# Nanobody variants against a zinc ribbon protein

An aspartate in a surface loop placed a negative charge close to two leucines at the binding site of this target, a zinc ribbon domain-containing protein from Alphaproteobacteria. The binder was a nanobody (VHH) of 116 residues.

Target sequence: MSLLCQSCGMPFSRSGLAHGHESDGSPSADYCALCYDGGVFLQPAMKRTSMQHLVMHSFEREGWPNAAAWAATRHIAFLKRWRGTKTPQT

Starting design: QVQLQESGGGLVQPGGSLRLSCAASGDISRFRLLGWYRQSPGKQRELVATIHESGERAHVYSVKGRFTISRENAKNAWYLQMNSLKPEDTGVYYCHARDRRYENSWGQGTQVTVSS

All structures and binding changes described here were computed, and none was measured. Numbering runs sequentially along each chain, without an antibody numbering scheme.

In the starting model, the nanobody's CDR loops met the target's Asp37, Leu34, Val40 and Leu42, while its framework lay against helical residues including Leu54, Arg61 and Glu62. Each variant was made from the best design so far and compared with it.

## 1. Positions 33 and 52

Owing to leucine 33 to tryptophan and histidine 52 to asparagine, the complex was predicted to weaken greatly. In CDR1, Leu33 had rested on the target's Leu42, and in CDR2, His52 had hydrogen-bonded to the target's Asp37. The variant could not be placed reliably. Tryptophan's bulk or asparagine's shorter reach may have been responsible.

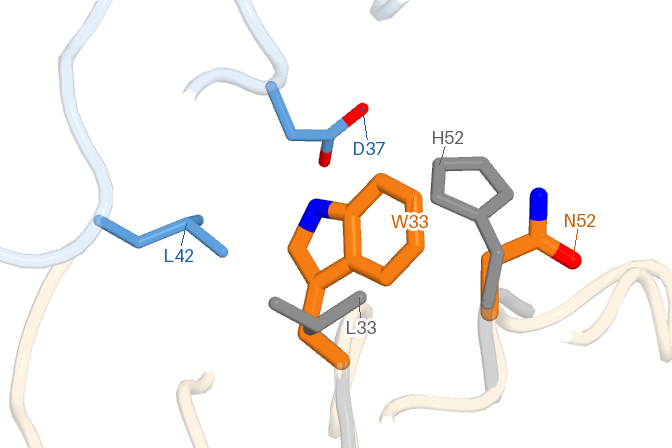
Leucine 33 to tryptophan and histidine 52 to asparagine, overlaid on the earlier pose near Asp37 and Leu42, with old side chains gray, new ones orange and target residues blue. Each close-up shows one of several predicted models, with close polar atoms joined by dashes; some don't hold up in repeat predictions, and the text doesn't count them.

## 2. Position 58

The alanine 58 to isoleucine variant behaved as a much poorer binder in the prediction. Ala58, in CDR2, had sat against the target's Leu34, and with isoleucine no dependable binding geometry emerged. Both side chains are nonpolar, so a lack of room was the likely problem.

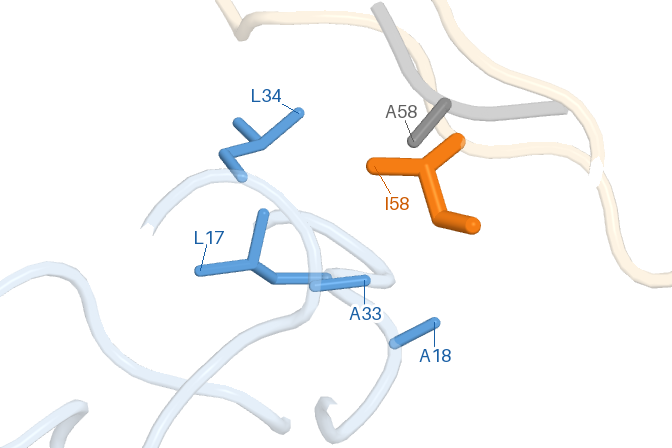
Alanine 58 to isoleucine, with target Leu17, Ala18, Ala33 and Leu34.

## 3. Position 50

With threonine 50 to valine included, the binder was predicted to track the best design so far closely. Thr50, in CDR2, had only grazed the target's Ala33 and Leu42, whereas valine packed against Ala33. Exchanging a hydroxyl for a methyl group preserved the shape but brought no clear benefit, and it was not kept.

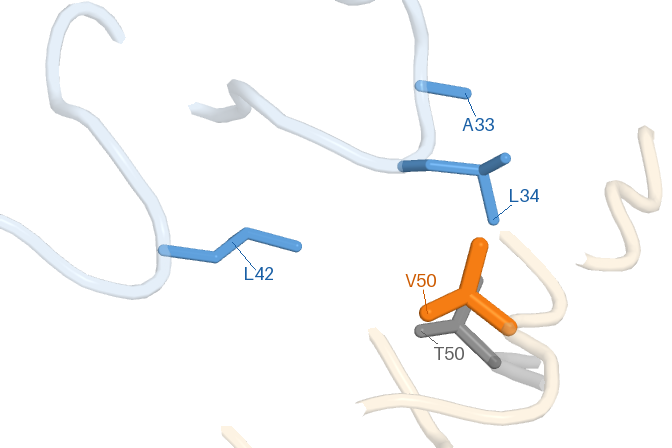
Threonine 50 to valine, with target Ala33, Leu34 and Leu42.

## 4. Position 52

For histidine 52 to proline, the computed consequence was worse binding. Proline has no donor to replace the histidine's hydrogen bond to the target's Asp37, and it also constrains the backbone. Either could have mattered, but the variant's pose was too uncertain to tell.

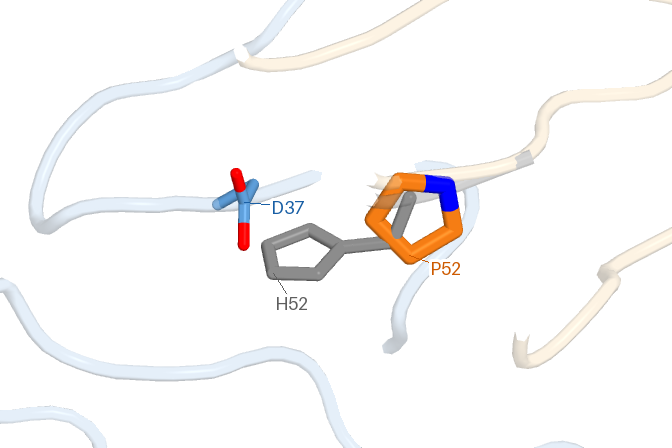
Histidine 52 to proline, overlaid on the earlier pose near target Asp37.

## 5. Positions 57 and 59

Through arginine 57 to threonine and histidine 59 to phenylalanine, the modelled complex strengthened. Both sat in CDR2. Arg57 had lacked a steady partner, and threonine just brushed the target's Ala18. Phe59, like the histidine, made only slight contact with the target's Leu34.

Elsewhere, the binder's Glu56 gained a hydrogen bond to the target's His21, and its Val60 left Leu34. The benefit may therefore have come indirectly, through the way the loop settled. Both replacements were carried forward.

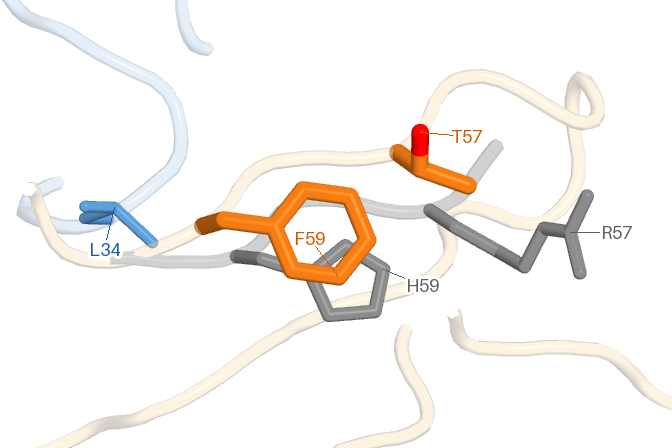
Arginine 57 to threonine and histidine 59 to phenylalanine, with target Leu34.

## 6. Positions 32 and 52

The variant with arginine 32 to phenylalanine and histidine 52 to lysine was predicted to be a badly compromised binder. Arg32, in CDR1, had formed a salt bridge with the target's Asp37, while His52 had hydrogen-bonded to it and leaned on the target's His21. No reliable pose remained. The positive charge added at 52 apparently could not make up for what was removed.

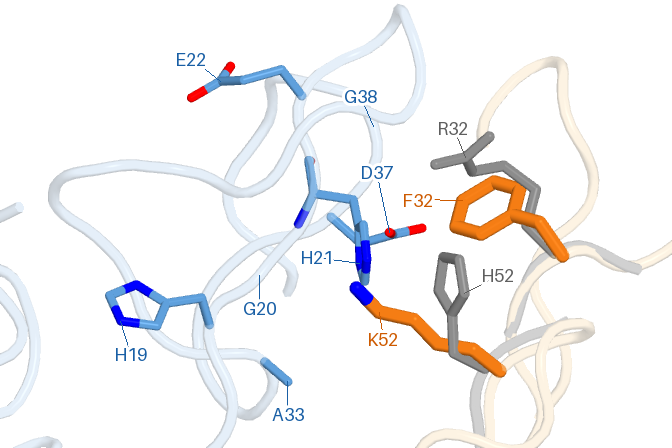
Arginine 32 to phenylalanine and histidine 52 to lysine, overlaid on the earlier pose near target His21 and Asp37.

## 7. Positions 32 and 33

Carrying arginine 32 to serine and leucine 33 to isoleucine, the binder was expected to fall far behind the best design so far. Its placement was unresolved. Serine was probably too short to reach the target's Asp37, and isoleucine's branch near the backbone may have disturbed packing against the target's Leu42. Neither was tested alone.

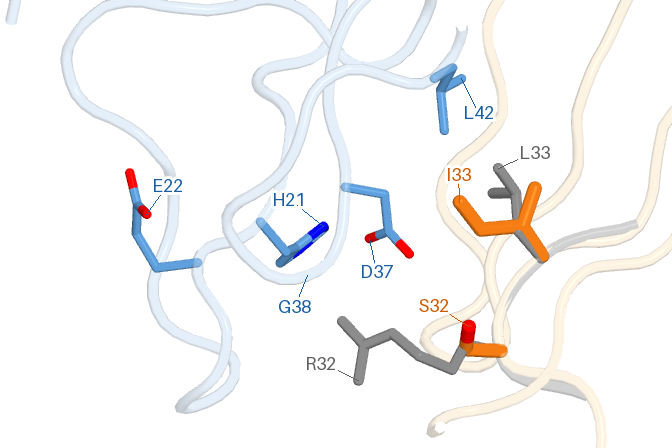
Arginine 32 to serine and leucine 33 to isoleucine, overlaid on the earlier pose near target Asp37 and Leu42.

## 8. Positions 32 and 58

With arginine 32 to lysine and alanine 58 to methionine, predicted binding worsened sharply. Lysine retained the charge that had paired with the target's Asp37, but methionine added bulk where alanine had met the target's Leu34. The model offered no trustworthy pose. Since isoleucine at 58 had been costly by itself, this result could not be pinned on lysine.

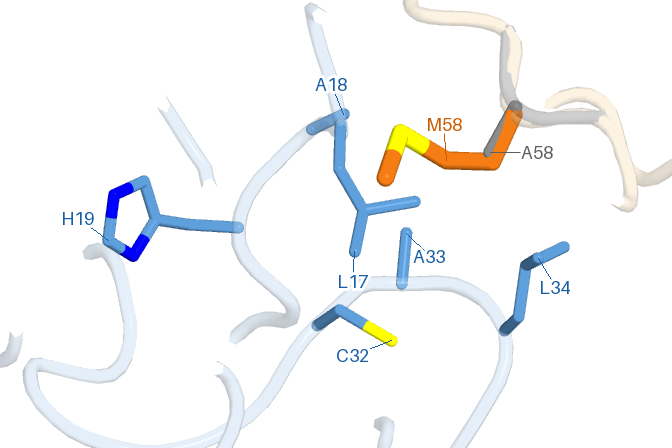
Alanine 58 to methionine, overlaid on the earlier pose near target Ala18, Ala33 and Leu34.

## 9. Positions 50 and 98

As a result of threonine 50 to asparagine and arginine 98 to serine, the computed complex became much weaker. Thr50 had lightly touched the target's Ala33 and Leu34, and Arg98, in CDR3, had lain against its Leu42. No convincing arrangement was found. A polar amide may have suited the first nonpolar patch poorly, while serine was probably too small to cover the second.

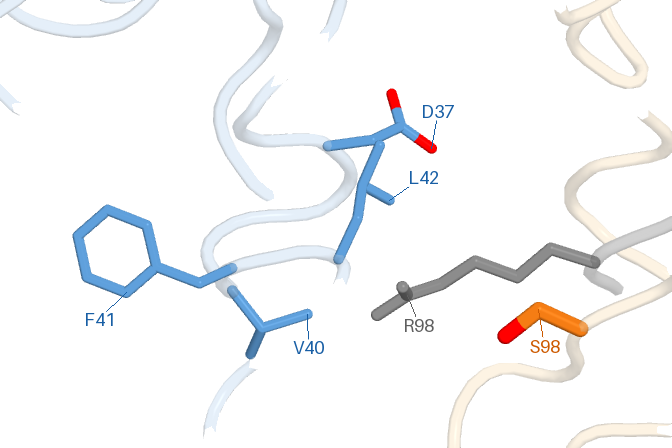
Arginine 98 to serine, with target Asp37, Val40, Phe41 and Leu42.

## 10. Positions 52 and 102

The variant combining histidine 52 to asparagine with tyrosine 102 to tryptophan behaved as a far weaker binder in the model. His52 had contacted the target's His21 and Asp37. Tyr102, in CDR3, had packed against the target's Gly38 and Val40 and hydrogen-bonded to the Gly38 backbone. As in variant 1, asparagine at 52 came with an uncertain pose, though again a new tryptophan could have contributed.

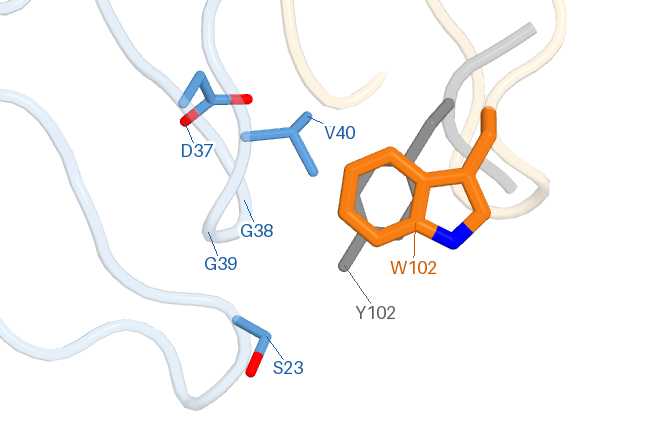
Tyrosine 102 to tryptophan, overlaid on the earlier pose near target Gly38 and Val40.

## 11. Positions 50 and 58

When threonine 50 to arginine and alanine 58 to tyrosine were included, the binder was predicted to underperform the best design so far by a wide margin. Both put large side chains where small ones had faced the target's Leu34. The variant could not be positioned with confidence, which was consistent with crowding.

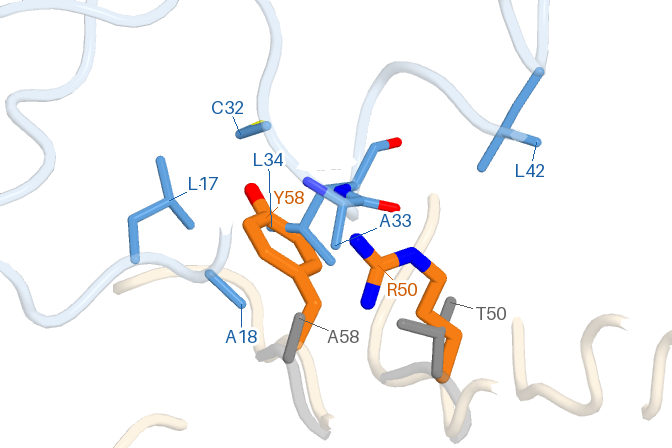
Threonine 50 to arginine and alanine 58 to tyrosine, overlaid on the earlier pose near target Ala33, Leu34 and Leu42.

## 12. Positions 54 and 59

For serine 54 to aspartate with phenylalanine 59 to methionine, modelled binding was much worse. Ser54, in CDR2, had no stable contact, and aspartate only skimmed the target's His21. Met59 touched the target's Leu34 as lightly as phenylalanine had.

The binder's His52 lost its hydrogen bond to Asp37 and its Gln44 left the target's Leu54, although Leu33 gained packing on Asp37 and Gln44 a hydrogen bond to the target's Ser50. Extra negative charge facing an acidic loop may have hurt, but these shifts did not clearly explain so large a loss.

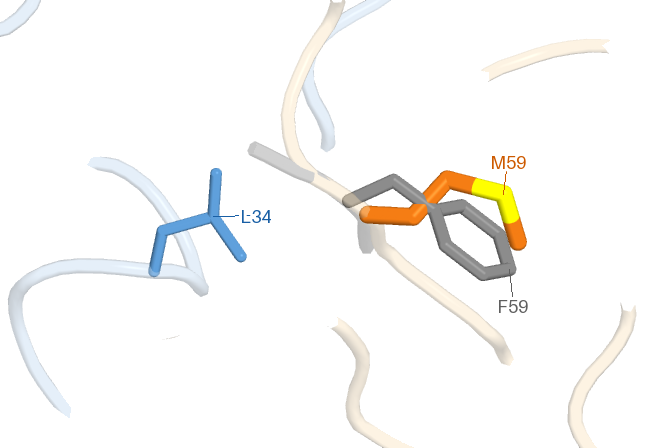
Phenylalanine 59 to methionine, with target Leu34.

## 13. Position 32

Owing to arginine 32 to tyrosine alone, the complex was predicted to weaken severely. The salt bridge to the target's Asp37 was no longer possible, and no credible pose was obtained. Tyrosine can donate a hydrogen bond, but its long, rigid ring may have held the hydroxyl in the wrong place.

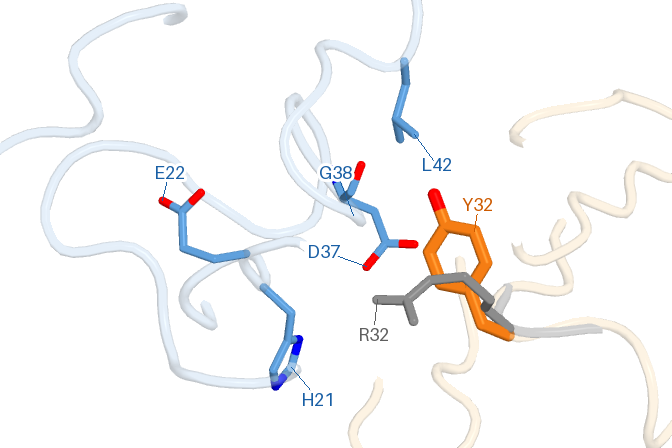
Arginine 32 to tyrosine, overlaid on the earlier pose near target His21, Asp37 and Leu42.

## 14. Position 32

The arginine 32 to histidine variant behaved as an improved binder in the prediction. In place of the salt bridge, histidine hydrogen-bonded to the target's Asp37 and packed against it. The binder's Leu33 also settled against Asp37, and its Glu88 gained a backbone hydrogen bond with the target's Arg61.

The gain came despite lost hydrogen bonds from the binder's His52 to Asp37, Glu56 to His21 and Tyr102 to Gly38. A well-placed donor at 32 apparently could serve without a full positive charge. His32 was carried forward.

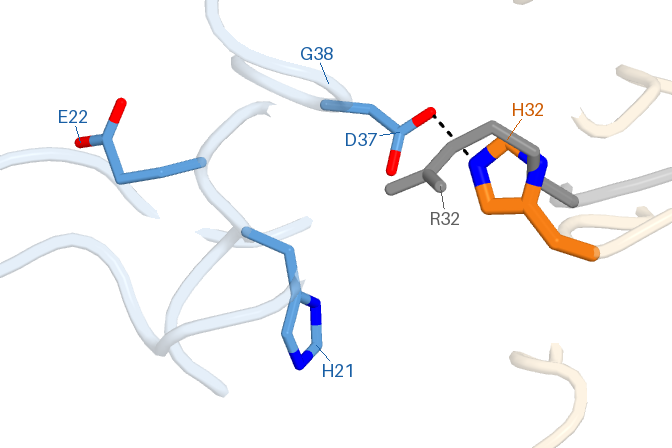
Arginine 32 to histidine, with target His21, Glu22, Asp37 and Gly38.

## 15. Positions 56 and 98

With glutamate 56 to aspartate and arginine 98 to lysine present, the binder was expected to trail the best design so far substantially. In CDR2, Asp56 exchanged glutamate's packing on the target's Ala18 for packing and a hydrogen bond with its His21. Arg98 had by now engaged the target's Asp37 through a salt bridge, packing and a hydrogen bond to its backbone. Lysine kept only the contact with Leu42.

The binder's His32 also stopped packing on Asp37, while Gln44 gained a hydrogen bond to the target's Ser50 backbone. Losing arginine's broad, multi-donor tip was a plausible cause, though it was not isolated.

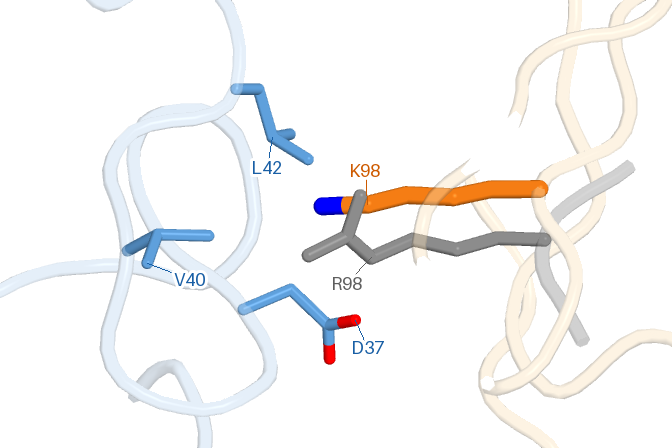
Arginine 98 to lysine, with target Asp37, Val40 and Leu42.

## 16. Positions 99 and 102

After aspartate 99 to asparagine and tyrosine 102 to histidine, both in CDR3, computed binding improved. Neither residue at 99 held a steady target contact. Tyr102 had packed on the target's Gly38 and hydrogen-bonded to its Ser23 backbone, whereas the smaller histidine lay against Gly38 and Val40.

The binder's Gln44 gained a hydrogen bond to the Ser50 backbone, but His32 and Leu33 lost packing on Asp37, as did His52 on His21. The contacts gave no clear explanation, although removing a negative charge may have eased the approach to Asp37. Both replacements were kept.

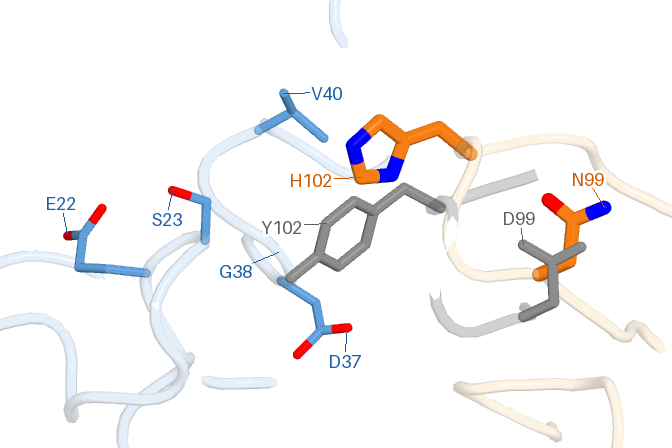
Aspartate 99 to asparagine and tyrosine 102 to histidine, with target Ser23, Asp37, Gly38 and Val40.

## 17. Positions 32 and 102

Through histidine 32 to arginine and histidine 102 to asparagine, the predicted complex strengthened. The restored Arg32 replaced histidine's hydrogen bond with a salt bridge and packing against the target's Asp37. Asn102 gave up packing on the target's Gly38 and Val40 for a hydrogen bond to the Gly38 backbone.

The binder's Arg98 also regained its salt bridge with Asp37, Leu33 returned to Asp37, and His52 to the target's His21. Since histidine had outperformed arginine earlier, the preference at 32 may have depended on CDR3, or Asn102 may have supplied the gain. Both replacements were kept.

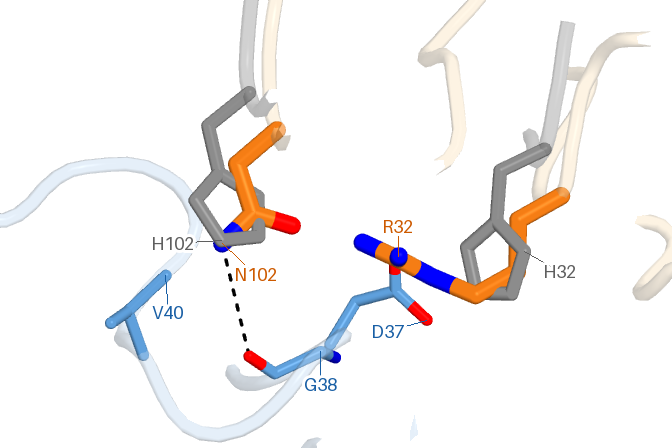
Histidine 32 to arginine and histidine 102 to asparagine, with target Asp37, Gly38 and Val40.

## What the predictions favored

Variant 17 was the best design overall, with a confidently modelled interface and far better predicted binding than the start. It differed from the start by Thr57, Phe59, Asn99 and Asn102.

Final design: QVQLQESGGGLVQPGGSLRLSCAASGDISRFRLLGWYRQSPGKQRELVATIHESGETAFVYSVKGRFTISRENAKNAWYLQMNSLKPEDTGVYYCHARNRRNENSWGQGTQVTVSS

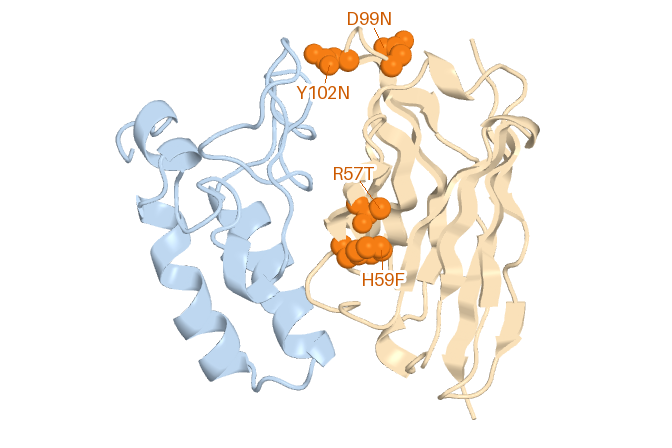
The final complex, with the target pale blue, the binder pale orange and side chains that differ from the start as orange spheres.

The predictions favored surrounding the target's Asp37 with hydrogen-bond donors: arginine or histidine at binder position 32, and arginine at 98, which joined Leu33 in covering the target's Leu42. They also favored histidine at 52 beside the target's His21, a small alanine at 58 against its Leu34, and a compact polar residue at 102 near its Gly38. Threonine and valine served about equally at 50.

The framework, which was never varied, carried the rest of the interface. Its Glu46 and Lys86 paired with the target's Arg61 and Glu62, and its Gln44, Leu47 and Tyr61 packed against the target's Leu54, Leu34 and Met10, respectively.

The clearest things to avoid were added bulk at 58, tyrosine at 32 and proline at 52. Shortening Arg98, replacing Leu33, enlarging Thr50 and adding an acid at 54 also looked unfavorable, although each was tried only alongside another replacement.